Student: The target is a DUF3906 family protein from Cohnella: MFLYKLEVALEDKTVFMIVMGDSDEEVMNEAESHLSKYFVVPPKVREIVLVEKKRANKGAAYVLDRD

The starting antibody Fv, numbered sequentially along each chain, is: VH: EVQLVQSGRGLVRPGGSLRLSCAASGFTFNYYALSWVRQGPGMGLEWVSTINSNGDEIYYVDSVKGRFTISRDNSKDTLFLHMTSLRAEDTAVYYCAKPGPFTITKEKRDSWGQGTLVTVSS VL: DIVMTQSPSTLSASVGDRVTITCRASQSISSYLAWYQQKPGKAPKLLMYKASNLQTGVPSRFSGSGSGTEFTLTISSLQTDDFATYYCQKESFFTMTFGPGTKVEIK

Backbone model:
């Protein structure tokens, strides 16, 4: 089990997505489904990048520095 | 421009030890995972090890577990491979590599060092 | 563990020929496959990623297709610069699983 950090480039902006999963391929393939659940209108995706992953041990975290 | 400059060749007897280095420039070193890939004489490419950007996730091919140690010094932009208990089958050219991002559509820009020949022979 | 295989292992061809190289994975890898070119004495060079995406600076005569377990690299009209060994590679964040390679030789 891994904690994944994804960078998603949309037409107008970039978002980051944190996903738990066991497979790089499944996490990347399912990323657009997560976006559809979050946005009222499914966004057009320009790019999805797996930025990092780490073992999902208790206390695992990513710090997202917006500035 | 991205450059990965590796240490010079090594000749080692079986059971011996050797430390390879790979000096990086032209990119922000501590943003990227880095890998070692080797190629035996007349052989294909074999991934050896990967270390993530801050060094808290490390992976090895099974044949080198317990014998090889990957490390990085982010203050000096340098990747290392410490090899011990060397065997004849470890004879190879060793490349350090910055793999391109794992992405759906983004241009994948990988970078490779020039290679370091390691010969393990009596 | 996922095993990658390639066929043929060696291929003899002339300039201008259409060349096709096949890569197979022991389990589905979706479309997460890269192709590398390597010339003697040189480090590998990335040609294709995500099965069908051409790396910037790679000639358009190179193309890739496939998903799941079977993938192809095609060179539509072989040039002198294309005589090399070609490796497929399963894309993964931390590991790089290479196929055994296909050597393309001048006929």

Tutor: Every structure and effect on binding here is a model's prediction, untested by any assay.

Student: What comes of changing heavy-chain tyrosine 59 to arginine and threonine 105 to isoleucine, with light-chain phenylalanine 93 to arginine?

Tutor: This mutant scores below the start, which remains the current lead. Neither is placed reliably on the target, so contacts cannot explain the difference.

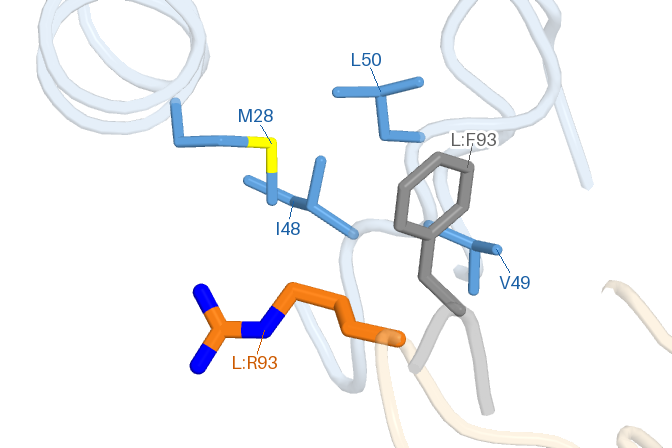
Light-chain phenylalanine 93 (gray, overlaid on the new pose) to arginine (orange), with target Met28, Ile48, Val49 and Leu50 (blue). The close-ups each come from a single predicted structure, whose polar contacts are dashed; the text goes by what most predictions agree on, which may be fewer bonds.

Student: And heavy-chain threonine 105 to glycine, with light-chain tyrosine 32 to tryptophan and glutamine 55 to lysine?

Tutor: The calculation strongly favors this mutant, making it the current lead. A credible pose appears: light-chain Trp32 rests against target Glu25, heavy-chain Gly105 grazes target Arg46 and Glu47, and light-chain Lys55 makes no lasting contact. The broader ring and more flexible loop may both help, but neither is isolated.

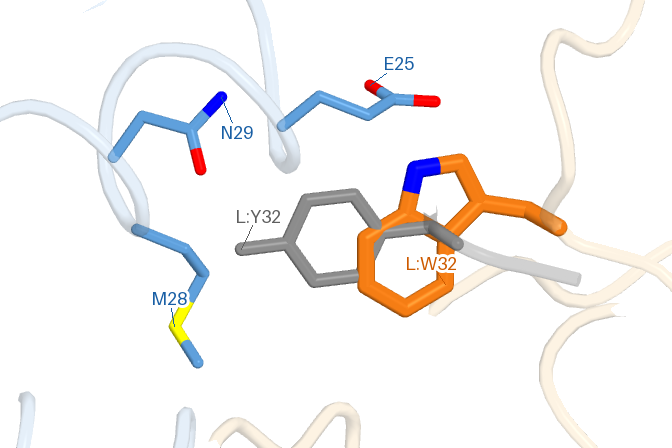
Light-chain tyrosine 32 to tryptophan, with target Glu25, Met28 and Asn29.

Student: What about heavy-chain phenylalanine 102 to tryptophan, isoleucine 104 to serine and glycine 105 to tyrosine?

Tutor: That is predicted to be very harmful, leaving no dependable pose. Heavy-chain Phe102 and Ile104 both contact target Met28 and form backbone hydrogen bonds with target Leu50 and Ile48, respectively. Changing their size and polarity may disrupt this pairing with the target's strand.

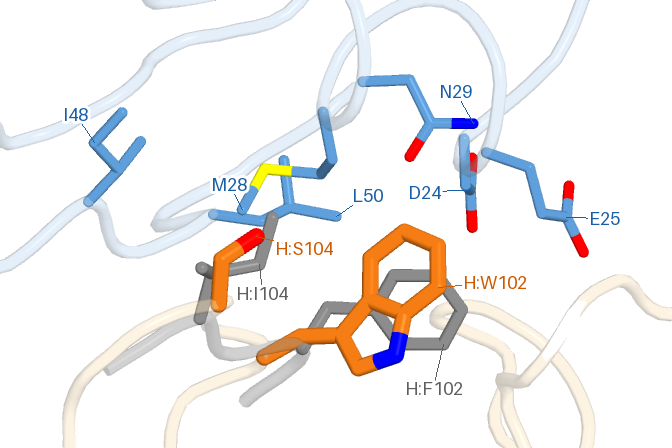
Heavy-chain phenylalanine 102 to tryptophan and isoleucine 104 to serine, with target Met28, Ile48 and Leu50.

Student: Heavy-chain asparagine 52 to leucine, alone?

Tutor: It scores far below the current lead, and the pose becomes uncertain. The asparagine only brushes target Glu52, Lys53 and Lys54, but that charged stretch may suit a hydrophobic leucine poorly.

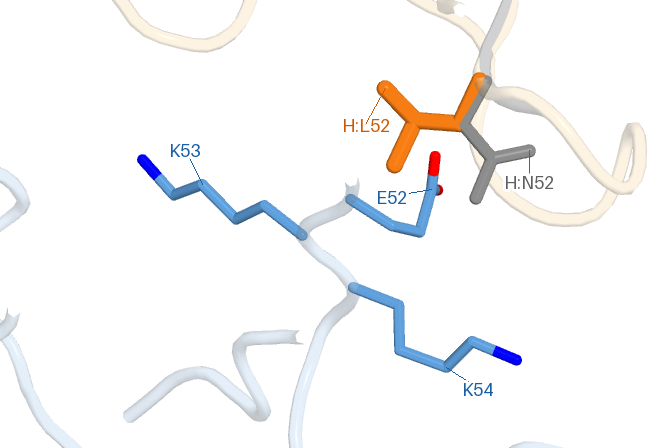
Heavy-chain asparagine 52 to leucine, overlaid on the earlier pose beside target Glu52, Lys53 and Lys54.

Student: How about heavy-chain tyrosine 59 to arginine, glycine 105 to tyrosine and lysine 106 to arginine?

Tutor: The calculation disfavors it. Heavy-chain Tyr105 gains a hydrogen bond to target Glu32, and heavy-chain Arg106 a salt bridge to target Glu47. However, heavy-chain position 59 trades a hydrogen bond and packing with target Arg55 for a nearby like charge, which may outweigh those gains.

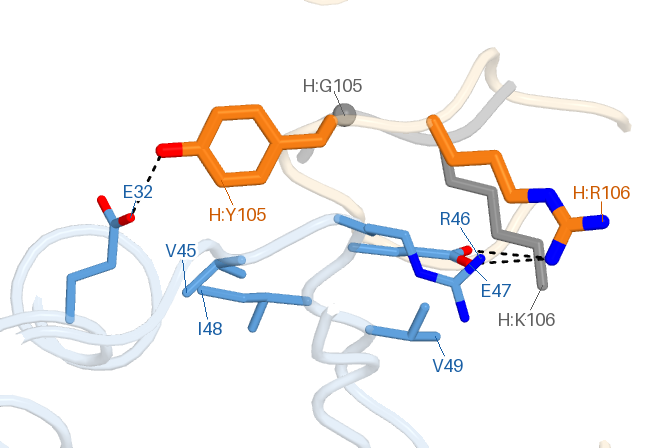
Heavy-chain glycine 105 to tyrosine and lysine 106 to arginine, with target Glu32, Val45 and Glu47.

Student: Heavy-chain glutamate 57 to alanine, tyrosine 59 to lysine and glycine 105 to serine?

Tutor: These are strongly disfavored, with no reliable placement. Heavy-chain Glu57 forms a salt bridge with target Arg55, so removing the acid while adding a lysine nearby plausibly turns attraction into repulsion.

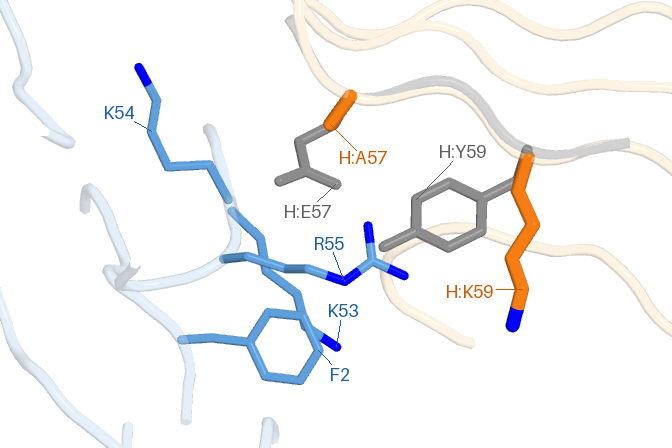
Heavy-chain glutamate 57 to alanine and tyrosine 59 to lysine, overlaid on the earlier pose beside target Lys54 and Arg55.

Student: What of heavy-chain proline 101 to leucine with light-chain serine 92 to aspartate?

Tutor: The pair is predicted to be helpful and joins the current lead. Leucine lies against target Val49, as proline does, while aspartate puts a like charge near target Asp24, which serine only skims. These contacts don't explain the gain.

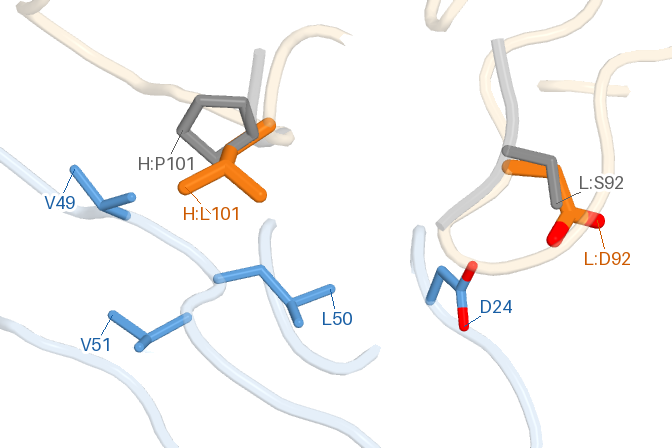
Heavy-chain proline 101 to leucine and light-chain serine 92 to aspartate, with target Asp24 and Val49.

Student: And heavy-chain phenylalanine 102 to methionine?

Tutor: This mutant scores far above the current lead and replaces it. Methionine keeps the contacts with target Asp24, Met28 and Leu50, including the backbone hydrogen bond, and heavy-chain Leu101 now reaches target Val51. A flexible side chain may let the loop settle better than a rigid ring does.

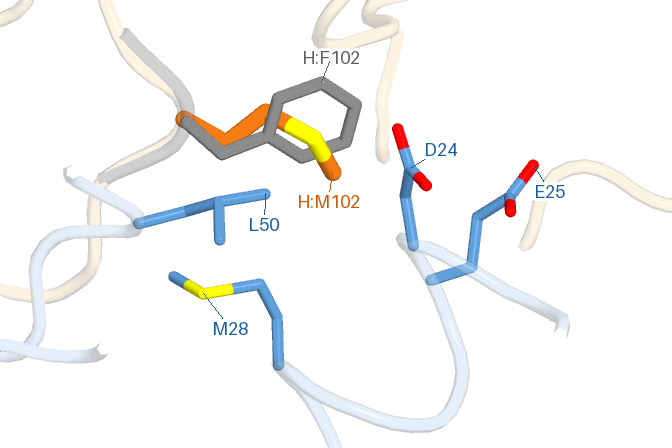
Heavy-chain phenylalanine 102 to methionine, with target Asp24, Met28 and Leu50.

Student: Light-chain phenylalanine 93 to tyrosine?

Tutor: The swap is predicted to be harmless but no improvement, so it isn't kept. Either ring lies along target Leu50 through Lys53. New hydrogen bonds, from the hydroxyl to target Val51's backbone and from heavy-chain Tyr59 to target Arg55, bring no evident benefit.

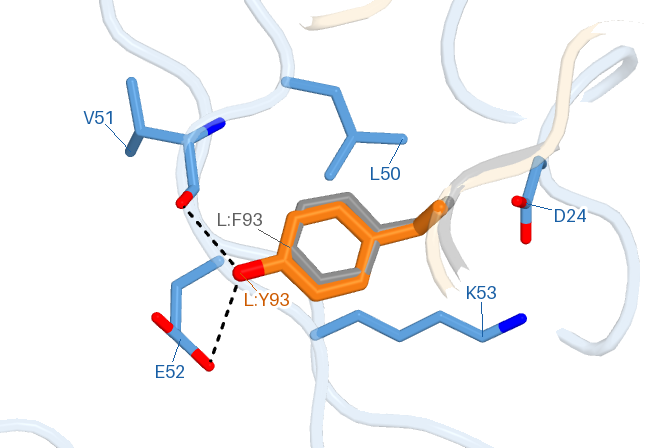
Light-chain phenylalanine 93 to tyrosine, with target Leu50 through Lys53.

Student: What about heavy-chain tyrosine 31 to lysine, with light-chain aspartate 92 to serine and phenylalanine 94 to threonine?

Tutor: It scores about level with the current lead, which stays. Heavy-chain position 31 loses a faint contact with target Val51, light-chain Ser92 removes the like charge near target Asp24, and light-chain Thr94 still meets target Lys53.

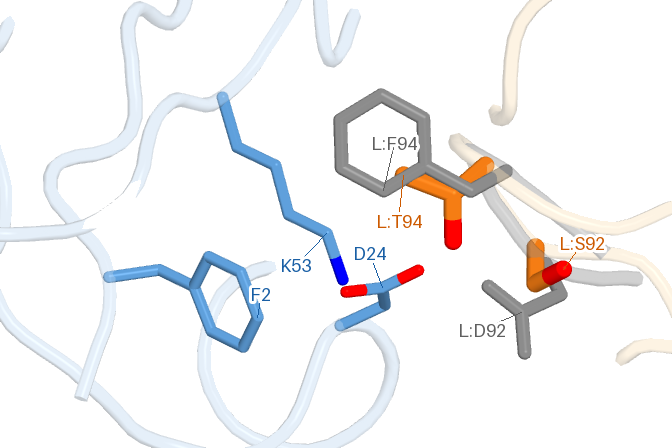
Light-chain phenylalanine 94 to threonine and aspartate 92 to serine, with target Asp24 and Lys53.

Student: Heavy-chain glutamate 57 to asparagine, tyrosine 59 to phenylalanine and glycine 105 to isoleucine?

Tutor: Together they are predicted to be very harmful, and no trustworthy pose remains. Losing the acid beside target Lys54 and Arg55 could be responsible, as could crowding near target Arg46 and Glu47.

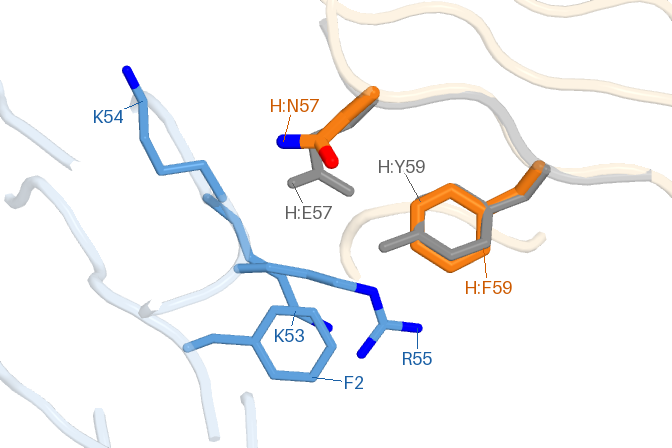
Heavy-chain glutamate 57 to asparagine and tyrosine 59 to phenylalanine, overlaid on the earlier pose beside target Lys54 and Arg55.

Student: And heavy-chain tyrosine 31 to lysine by itself?

Tutor: It is favored by the calculation and enters the current lead. Tyrosine grazes target Val51 and lysine has no stable partner, so the contacts offer no clear reason. The two light-chain swaps that accompany it earlier apparently cancel its benefit.

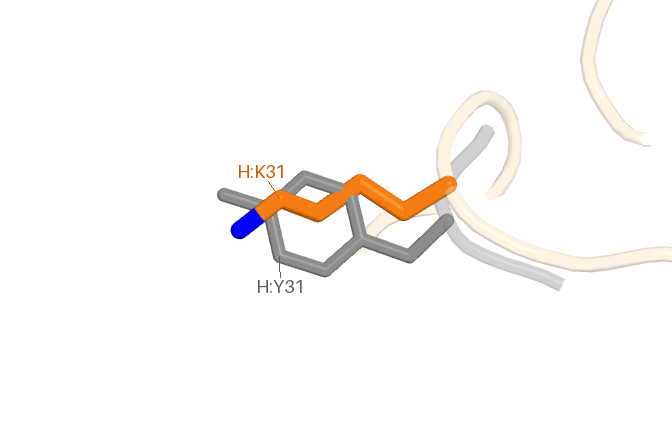
Heavy-chain tyrosine 31 to lysine, with no target residue near enough to draw.

Student: Heavy-chain tyrosine 59 to threonine and glycine 105 to asparagine, with light-chain phenylalanine 93 to glutamine?

Tutor: That scores below the current lead. Heavy-chain Asn105 gains a hydrogen bond to target Arg46's backbone, but light-chain Gln93 loses the ring's contacts with target Val51, Glu52 and Lys53, which may matter more.

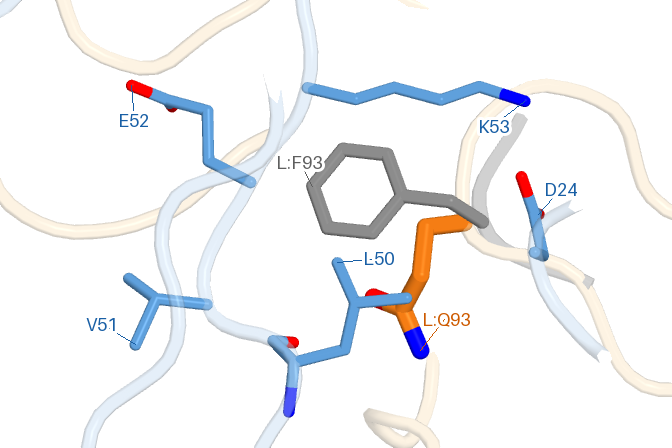
Light-chain phenylalanine 93 to glutamine, with target Leu50 through Lys53.

Student: How does light-chain phenylalanine 93 to tyrosine fare in this background?

Tutor: Again the prediction hardly changes, and phenylalanine stays. The added hydrogen bond to target Val51's backbone may only repay the cost of taking the hydroxyl out of water.

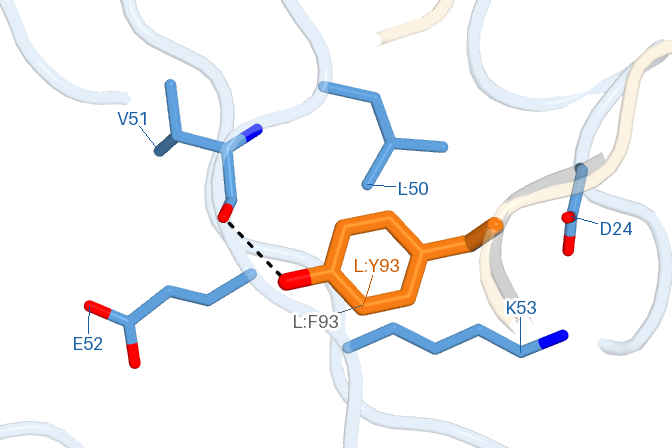
Light-chain phenylalanine 93 to tyrosine, with target Asp24, Val51 and Lys53.

Student: Heavy-chain glutamate 57 to aspartate?

Tutor: The calculation is indifferent, so glutamate remains. Aspartate preserves the contacts with target Lys54 and Arg55 and adds a salt bridge to the latter, while heavy-chain Asn52 and Ser53 gain hydrogen bonds. Either acid seems to serve.

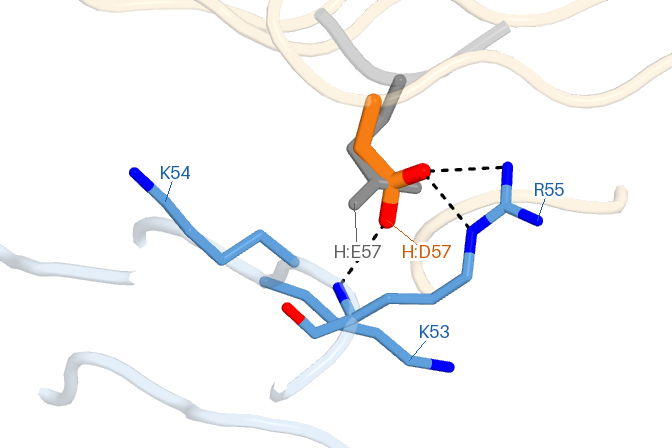
Heavy-chain glutamate 57 to aspartate, with target Lys54 and Arg55.

Student: What about heavy-chain methionine 102 to phenylalanine, with light-chain aspartate 92 to glycine and phenylalanine 94 to serine?

Tutor: This mutant scores far below the current lead. Although heavy-chain Asn52 gains hydrogen bonds, light-chain Ser94 scarcely reaches target Lys53, and heavy-chain Glu57, Leu101 and Lys106 lose packing against target Arg55, Val51 and Glu47, respectively. Undoing the favorable methionine swap probably contributes.

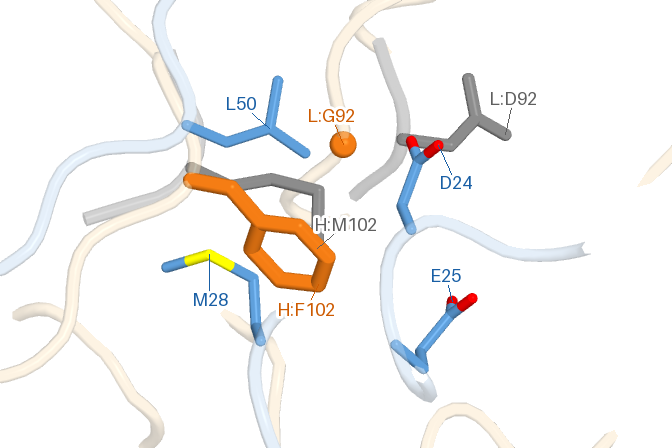
Heavy-chain methionine 102 to phenylalanine and light-chain aspartate 92 to glycine, with target Asp24, Met28 and Leu50.

Student: Heavy-chain threonine 103 to tyrosine, with light-chain phenylalanine 93 to tyrosine and phenylalanine 94 to tryptophan?

Tutor: The calculation strongly disfavors them. Heavy-chain Tyr103 still meets target Val49, and light-chain Trp94 adds contacts with target Phe2 and Lys54, but heavy-chain Leu101 loses target Val51. Since light-chain Tyr93 alone is neutral, the other enlarged side chains may be disturbing the fit.

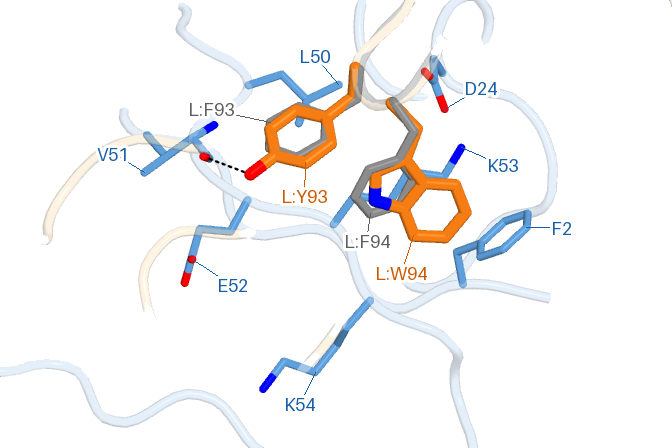
Light-chain phenylalanine 93 to tyrosine and phenylalanine 94 to tryptophan, with target Phe2, Val51, Lys53 and Lys54.

Student: And light-chain serine 30 to threonine?

Tutor: It is predicted to be harmless, without a gain, and isn't adopted. Both residues carry a hydroxyl and hydrogen-bond to target Asn29.

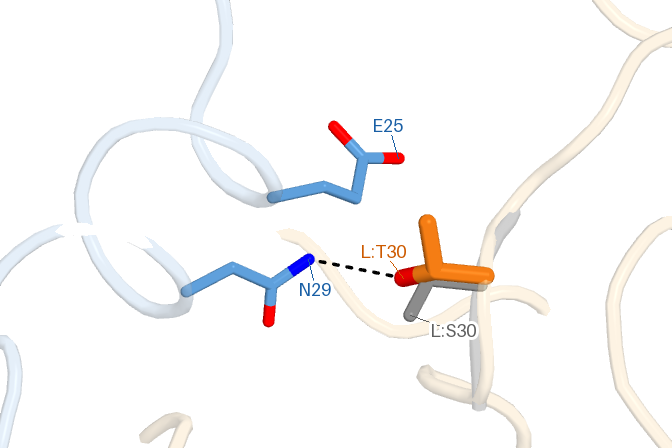
Light-chain serine 30 to threonine, with target Glu25 and Asn29.

Student: Which design is best overall?

Tutor: The one carrying heavy-chain Lys31, Leu101, Met102 and Gly105 with light-chain Trp32, Lys55 and Asp92. It scores far above the start and has a confidently predicted interface.

Its sequence is: VH: EVQLVQSGRGLVRPGGSLRLSCAASGFTFNKYALSWVRQGPGMGLEWVSTINSNGDEIYYVDSVKGRFTISRDNSKDTLFLHMTSLRAEDTAVYYCAKPGLMTIGKEKRDSWGQGTLVTVSS VL: DIVMTQSPSTLSASVGDRVTITCRASQSISSWLAWYQQKPGKAPKLLMYKASNLKTGVPSRFSGSGSGTEFTLTISSLQTDDFATYYCQKEDFFTMTFGPGTKVEIK

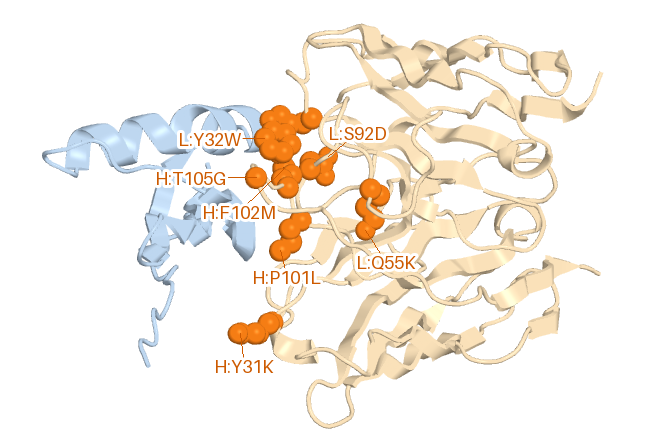
The final complex, with the target pale blue, the binder pale orange and side chains that differ from the start as orange spheres.

Student: So what does this target want from a binder?

Tutor: The predictions favor a heavy-chain loop that pairs its backbone with target Ile48 and Leu50 and covers the nearby hydrophobic surface, using Leu101, Ile104 and especially a flexible Met102. Heavy-chain position 57 seems to need an acid facing target Lys54 and Arg55.

On the light chain, they favor phenylalanine or tyrosine at 93 along the target's strand. Against the target's helix, light-chain Trp32 and a hydroxyl at 30 hydrogen-bond to target Asn29, while light-chain Lys90 forms a salt bridge with target Glu25.

They argue against leucine in place of heavy-chain Asn52. Less certainly, because these swaps come in groups, avoid positive charge at heavy-chain 59, replacing heavy-chain Gly105, and enlarging heavy-chain 103 and light-chain 94 together. Extra hydrogen bonds alone do not reliably improve predicted binding.